The target was a response regulatory domain-containing protein from Gammaproteobacteria.

Target sequence: MENNKSGTILVVEDEPGVRDVAVQMLEFAGFDVIEAVDAASGLQRFKENPQIDLVFTDVIMPGGTSGIEMSKEILVQNPHILILLATGYLDKAEALIDKAAHSSNIAGVAKPYDINIIPDLISSMISSASAEPL

Starting nanobody, numbered sequentially along the chain: QVQLVETGGGLVQPGGSLRLSCTASGFFSGFIHMTWYRQAPGKQRELVAVIRSRGGKTNYTDSVRGRFTISRDNTKNMVYLQMNSLKPEDTAVYYCNVEGLKSWGQGTQVTVSS

The predicted pose of the binder on its target:
Amino acid sequence: MENNKSGTILVVEDEPGVRDVAVQMLEFAGFDVIEAVDAASGLQRFKENPQIDLVFTDVIMPGGTSGIEMSKEILVQNPHILILLATGYLDKAEALIDKAAHSSNIAGVAKPYDINIIPDLISSMISSASAEPL
Amino acid sequence: QVQLVETGGGLVQPGGSLRLSCTASGFFSGFIHMTWYRQAPGKQRELVAVIRSRGGKTNYTDSVRGRFTISRDNTKNMVYLQMNSLKPEDTAVYYCNVEGLKSWGQGTQVTVSS
């Protein structure tokens, strides 16, 4: 696991233990991390923190608003934000996203995810979004 | 579990063609760079081809340029490598991956032999 990554990640996860692991994983890799516990607080953190490069969010959360719906709202407000969804229902999430505006900025990973892979995947998403020549 | 499965390898004569396929599971993305690598026995894994999701731009290592074509189908979460005019020097195990990811599939063997 490398600790030389950079970027600001908003983690949206309602389960404290899972959220803590995600935060520690990303901070150890070198990211700055902002936390939220649900979609409402996720939207608030996004508004407060224009430096956020990527939102890493669970899809199913209490309070009736999914991580997918939160992500769509974020992308309406800032279409440059990258989204990584974590879900136990990856095929369903992909189908729902396929028809959405700005779906090219949304990726998904199946839960349970490998903590050794996520930082590299996020770093790859951020570097790919820069649209630099190969 | 992010998983990449390579298929389509085989034994082929020099000058022949093969099409490799890469199926990704455990993740989806339409914008991450996807890469084919190869590893010949006793050698380090080397980059072969890269495809960007945005704009579909591709790049190739010099030894395969003009003979190999990388492509992708994001709706099927698949990446392909069309290999034409194959040479014995192309003999290797071929792997696909997300650029920068250190987790690898089993690969698919390509053997070019007369």

All structures and binding outcomes described here were computed rather than measured.

Against the target, F to I at position 27, F to K at position 28 and R to W at position 52 made for a worse predicted binder, so the starting nanobody remained the working design. In CDR1, F28 had rested against the target's L90, A93, E94, A107 and G108, while F27 grazed the same region. In CDR2, R52 had lain along the target's C-terminal tail. The mutant could not be placed reliably, but a charged lysine would plausibly suit the largely nonpolar site of F28 poorly.

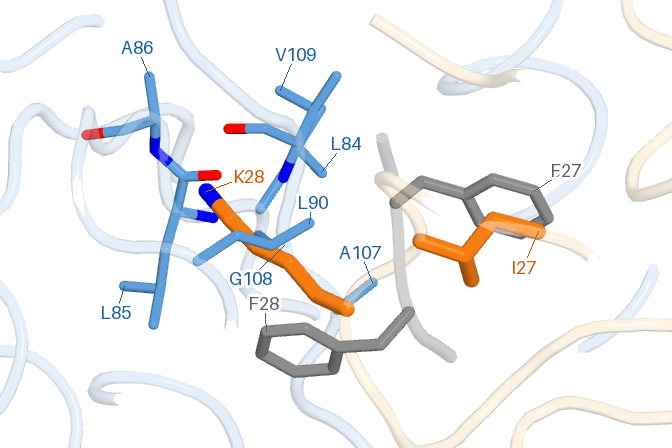
F to K at position 28 and F to I at position 27, laid onto the earlier pose near target L90, A107, G108 and V109, with old side chains gray, new ones orange and target residues blue. Throughout, dashed lines are the polar contacts of just the one model drawn; the discussion ignores those that don't recur across predictions.

With I to V at position 32 and H to D at position 33 in place, predicted binding was stronger, and this mutant became the working design. The smaller V32 kept the contact with target M125 and added S124 on the same helix. Where H33 had merely leaned on target S128, D33 formed a hydrogen bond, as did the binder's S53. Better polar pairing may have outweighed a few contacts lost by the binder's F28 and F31.

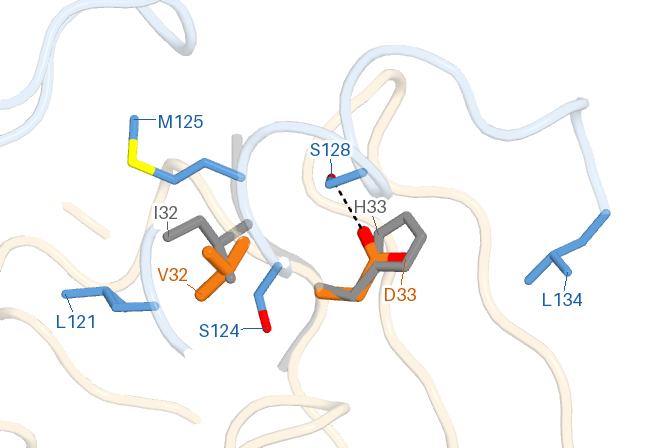
I to V at position 32 and H to D at position 33, beside target S124, M125 and S128.

Evaluating F to Y at position 27 with R to F at position 52 suggested far poorer binding. In the working design, F27 sat against target V109 and L121, while R52 hydrogen-bonded to the backbone of target E132 and touched L134. No dependable pose emerged for the mutant. Tyrosine would bring a hydroxyl to a greasy site and phenylalanine could not donate the arginine's hydrogen bond, so either might have contributed.

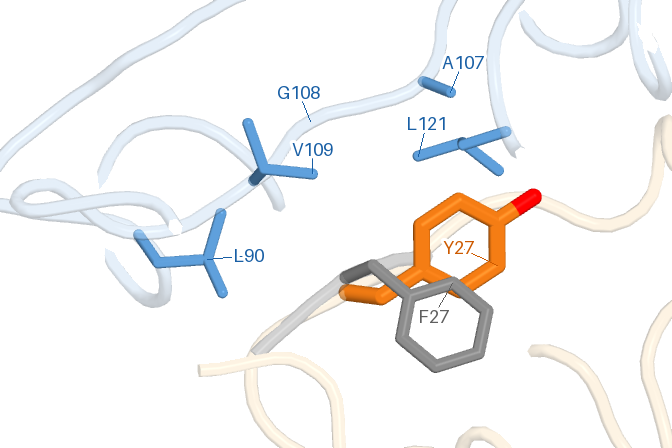
F to Y at position 27, near target V109 and L121.

With F to Q at position 28 and S to H at position 53 introduced, predicted affinity fell sharply. The F28 ring had lain between a target helix, at L90, E94 and I97, and a strand, at A107 and G108. S53 had hydrogen-bonded to target S128. The mutant's placement was uncertain, leaving the loss of the ring and the added bulk at position 53 as possible causes.

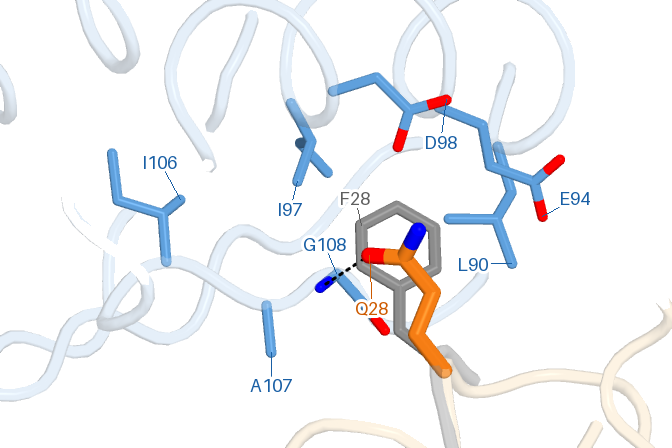
F to Q at position 28, among target L90, E94, I97, A107 and G108.

The combination of G to S at position 26, F to N at position 27 and F to M at position 28 made for a much worse predicted binder. G26 and F28 had formed backbone hydrogen bonds with target A110 and G108, running along the strand much as a neighbouring strand would. The mutant had no convincing bound arrangement, perhaps because this stretch had lost both its rings and its flexible glycine.

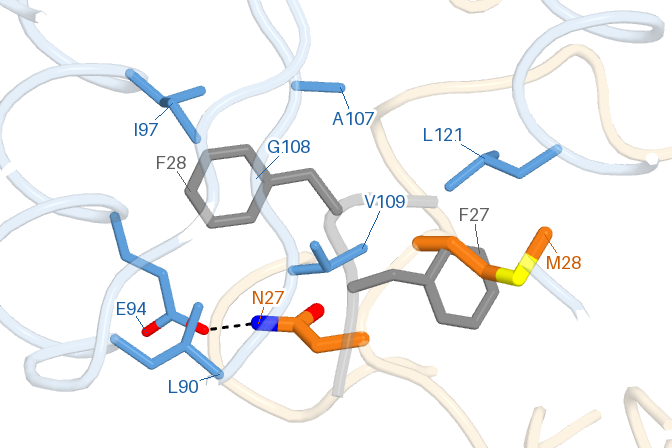
F to M at position 28 and F to N at position 27, near target L90, G108, V109 and L121.

With F to L at position 27 and T to Q at position 58 in place, modelled binding was weaker than for the working design. L27 still reached target L121 but no longer V109, and Q58 gave up the threonine's faint contact with target L134. The binder's L101 gained contacts with target I117 and L121, while V2, F31 and V32 each lost ground. Leucine may have been a poor substitute for the broad, flat ring.

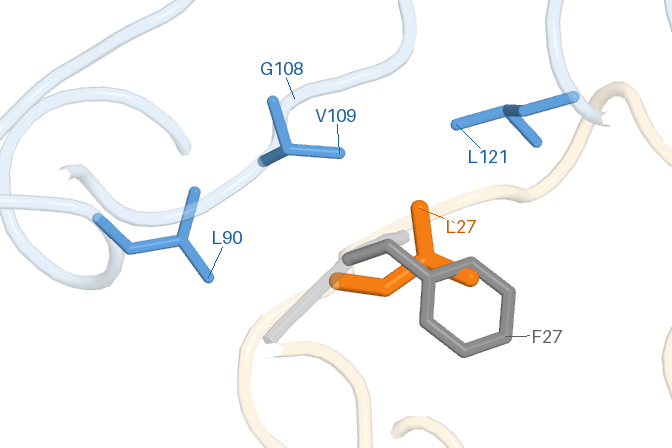
F to L at position 27, near target V109 and L121.

Assessing V to I at position 98 with E to S at position 99, both in CDR3, suggested essentially unchanged binding, and the working design was kept. I98, like the valine, only skimmed the target helix around S124. S99 preserved the hydrogen bond to target S124, which came from the binder's backbone and so did not require glutamate. Gains and losses elsewhere seemed to cancel.

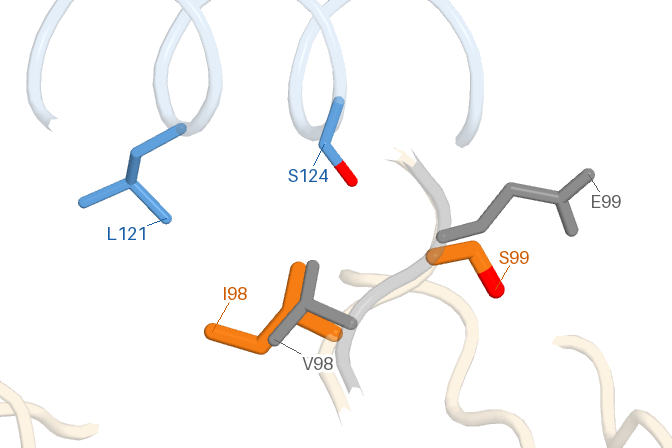
E to S at position 99 and V to I at position 98, facing target L121 and S124.

With R to T at position 52 and R to K at position 54 introduced, the computed affinity fell. The short T52 lost the arginine's hold on target E132 and L134. K54 traded a contact with target A129 for one with E132 and a hydrogen bond to N105. Around target S128, the binder's S53 lost its hydrogen bond while the D33 backbone gained one. These exchanges did not single out a cause.

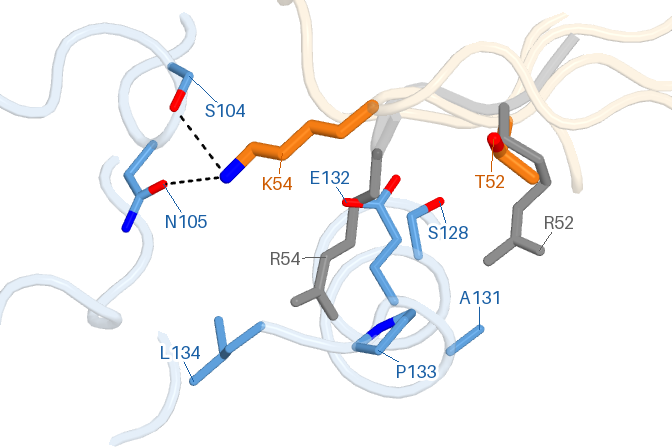
R to K at position 54 and R to T at position 52, near target N105, S128, E132 and L134.

Against the target, F to I at position 31 with E to K at position 99 made for a far better predicted binder, which became the working design. F31 had lain against target S104 and A107, whereas I31 settled against the hydrophobic L82 and M125 and made a backbone hydrogen bond to S128. K99 kept the backbone bond to target S124, and the binder's L101 gained I117. The branched isoleucine may have fitted better, and lysine may have suited this acidic target, although it formed no salt bridge. Their contributions could not be separated.

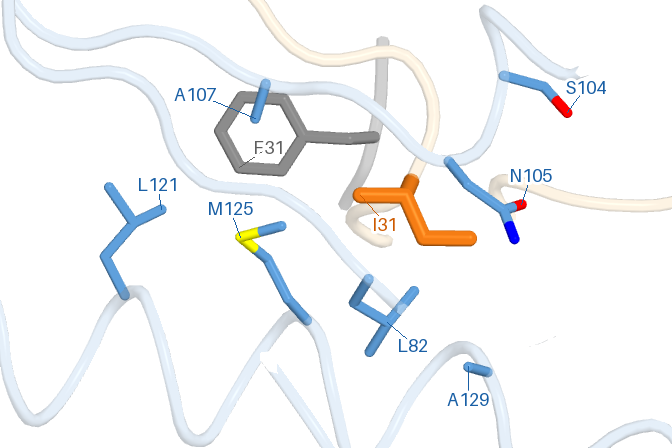
F to I at position 31, among target L82, S104, A107 and M125.

With F to V at position 28 and G to H at position 100 in place, predicted binding was much weaker than for the working design. V28 retained the backbone bond to target G108, but its side chain reached only E94, leaving L90, A93 and A107 behind. H100 met target S124, while the binder's adjacent L101 lost D120 and L121. Both loops thus appeared to have surrendered useful packing.

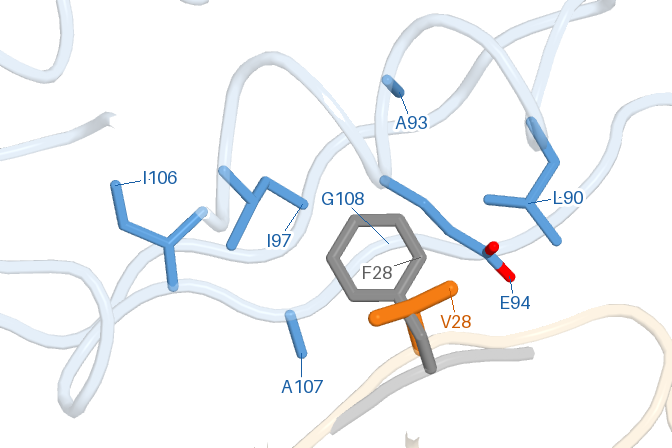
F to V at position 28, near target L90, A93, E94 and G108.

Modelling G to T at position 26, F to M at position 27 and S to W at position 53 suggested far poorer binding. T26 kept the backbone bond to target A110, and M27 touched V109 in place of L121. Despite its size, W53 only brushed target S104, N105, S128 and A129, and the binder's D33 lost its hydrogen bond to S128. The tryptophan may have disturbed this polar region without finding a site of its own.

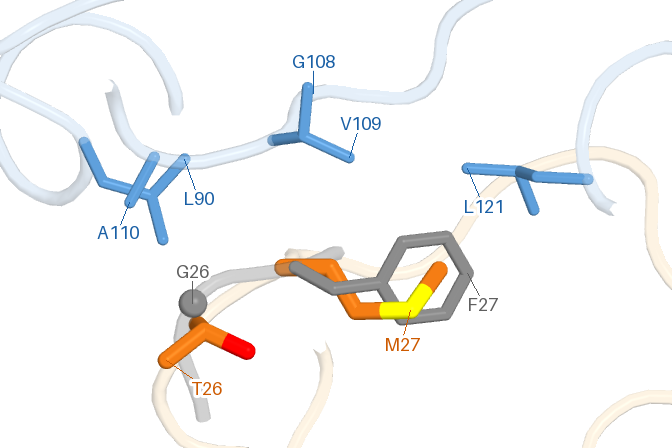
G to T at position 26 and F to M at position 27, near target V109, A110 and L121.

With V to F at position 98 and L to F at position 101 introduced, predicted affinity dropped steeply. F98 made firmer contact with target L121 than valine had, and F101 met the same I117, D120 and L121 as leucine. The only evident loss was the bond from the binder's D33 to target S128. The contacts hardly explained so large a drop, though the rings may have crowded the helix face.

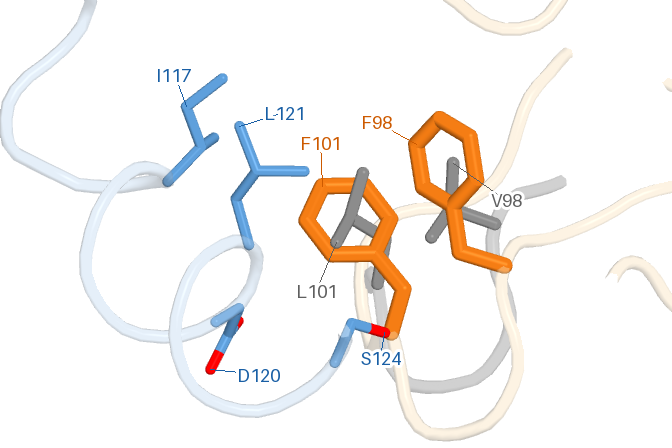
L to F at position 101 and V to F at position 98, facing target I117, D120, L121 and S124.

Together, R to T at position 52, G to D at position 55 and K to R at position 57 made for a binder predicted to be about as good, and the working design stayed. R52 had hydrogen-bonded to the backbone of target S128 and touched E132, whereas T52 met L134. D55 stayed clear of the target, and R57 grazed its tail. Arginine at position 52 was apparently dispensable in this setting.

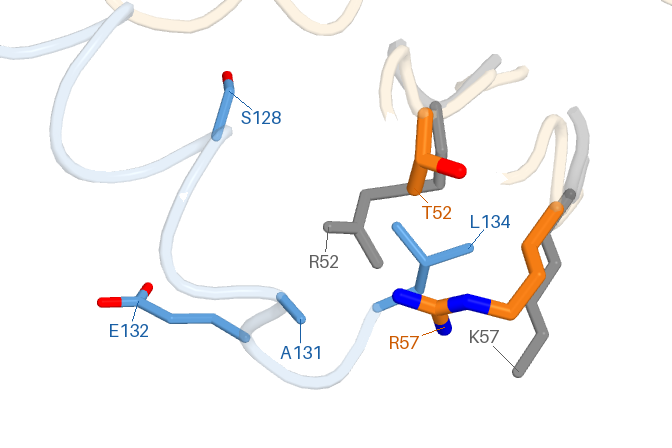
R to T at position 52 and K to R at position 57, near target S128, A131, E132 and L134.

With F to L at position 28 and G to I at position 100 in place, binding was expected to be far weaker. The mutant yielded no trustworthy complex. Leucine, although hydrophobic, may not have spanned the site from target L90 to G108 as the ring had. Isoleucine also added bulk where G100 had passed close to target D120.

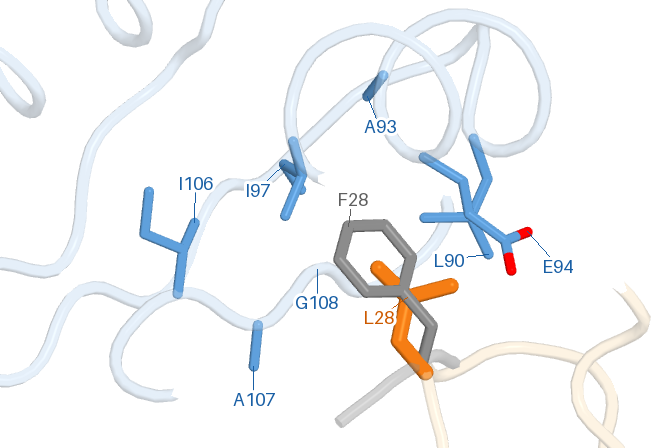
F to L at position 28, near target L90, A93, E94, A107 and G108.

Evaluating F to R at position 28 with G to T at position 55 suggested much poorer binding. R28 formed salt bridges with target E94 and D98, still touched L90 and kept the backbone bond to G108, but lost the ring's packing against A93, A107 and G108. The binder's I31 also shifted away from target L82. Since position 55 made no lasting contact before or after, the likelier reading was that charge pairing could not replace the aromatic fit.

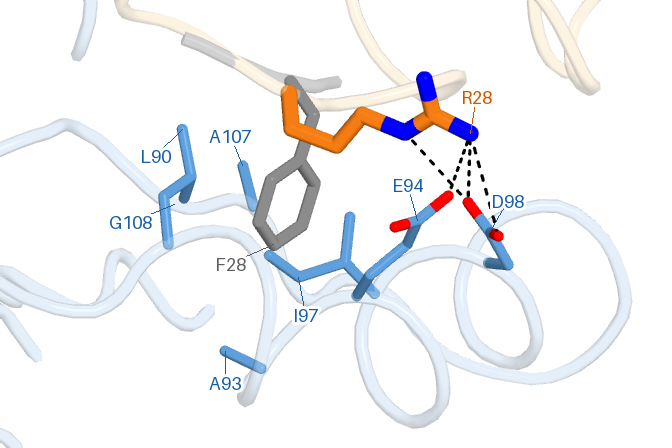
F to R at position 28, near target L90, E94, D98 and G108.

With G to S at position 26 and V to I at position 32 introduced, the modelled affinity fell markedly. S26 kept the backbone bond to target A110. The restored I32 stayed on target M125 but exchanged S124 for L121, which the binder's L101 no longer reached. The larger side chain may have displaced L101, or position 26 may have needed glycine's backbone freedom.

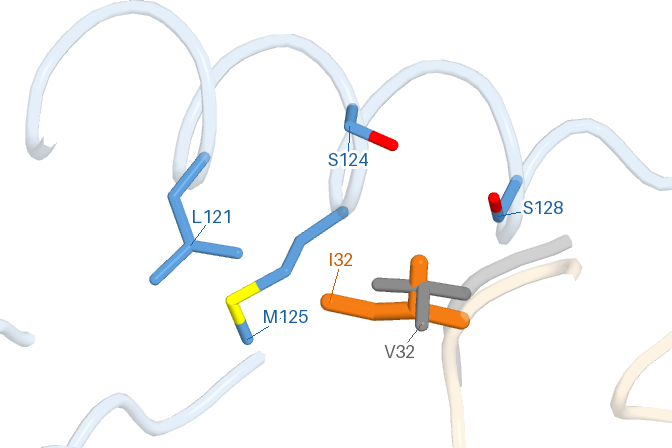
V to I at position 32, beside target L121, S124 and M125.

Against the target, S to A at position 29, G to P at position 30 and S to R at position 103 made for a better predicted binder, and all were carried forward. R103 kept the serine's contact with target I117 and added a salt bridge to D114. P30 rested on target S104, which glycine had only grazed, while A29 loosened its contact with A107. The salt bridge and a stiffer CDR1 may have outweighed losses at the binder's F28, I31 and D33.

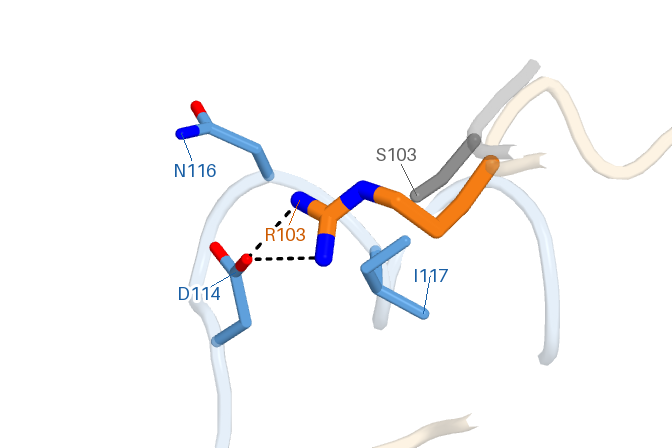
S to R at position 103, near target D114, N116 and I117.

This mutant was the best design overall, with a confidently modelled interface and far better predicted binding than the starting nanobody. It carried A29, P30, I31, V32, D33, K99 and R103.

Its sequence was: QVQLVETGGGLVQPGGSLRLSCTASGFFAPIVDMTWYRQAPGKQRELVAVIRSRGGKTNYTDSVRGRFTISRDNTKNMVYLQMNSLKPEDTAVYYCNVKGLKRWGQGTQVTVSS

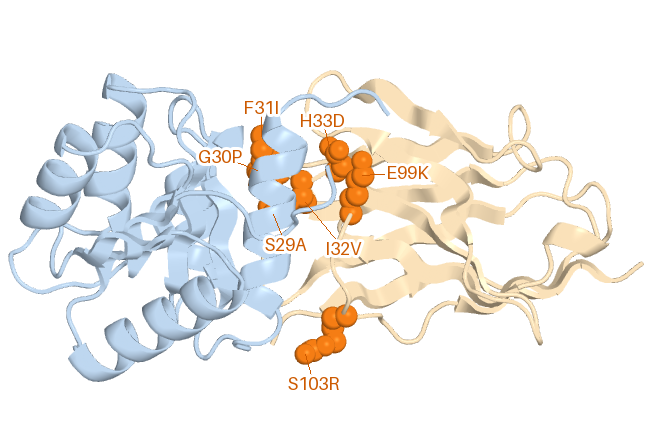
The whole final complex, with the target pale blue, the binder pale orange and side chains that differ from the start as orange spheres.

The predictions favored a binder whose CDR1 paired its backbone with target G108 and A110 and placed F28 against L90, E94 and A107, with F27 beside V109. Every mutant that replaced G26, F27 or F28 fared worse, although each carried other mutations too. Along the target helix from I117 to A129, the preferred designs had moderately sized aliphatic residues in I31, V32 and L101, with D33 at target S128 and the backbone of position 99 bonded to target S124. Positive charge appeared in improved designs at positions 99 and 103, the latter pairing with target D114, while CDR2's contacts with the target's tail seemed more negotiable. The predictions argued against trading the ring at position 28 for a smaller or charged side chain, even one that formed salt bridges, and against adding bulk at positions 53 and 100 or rings at 98 and 101 together.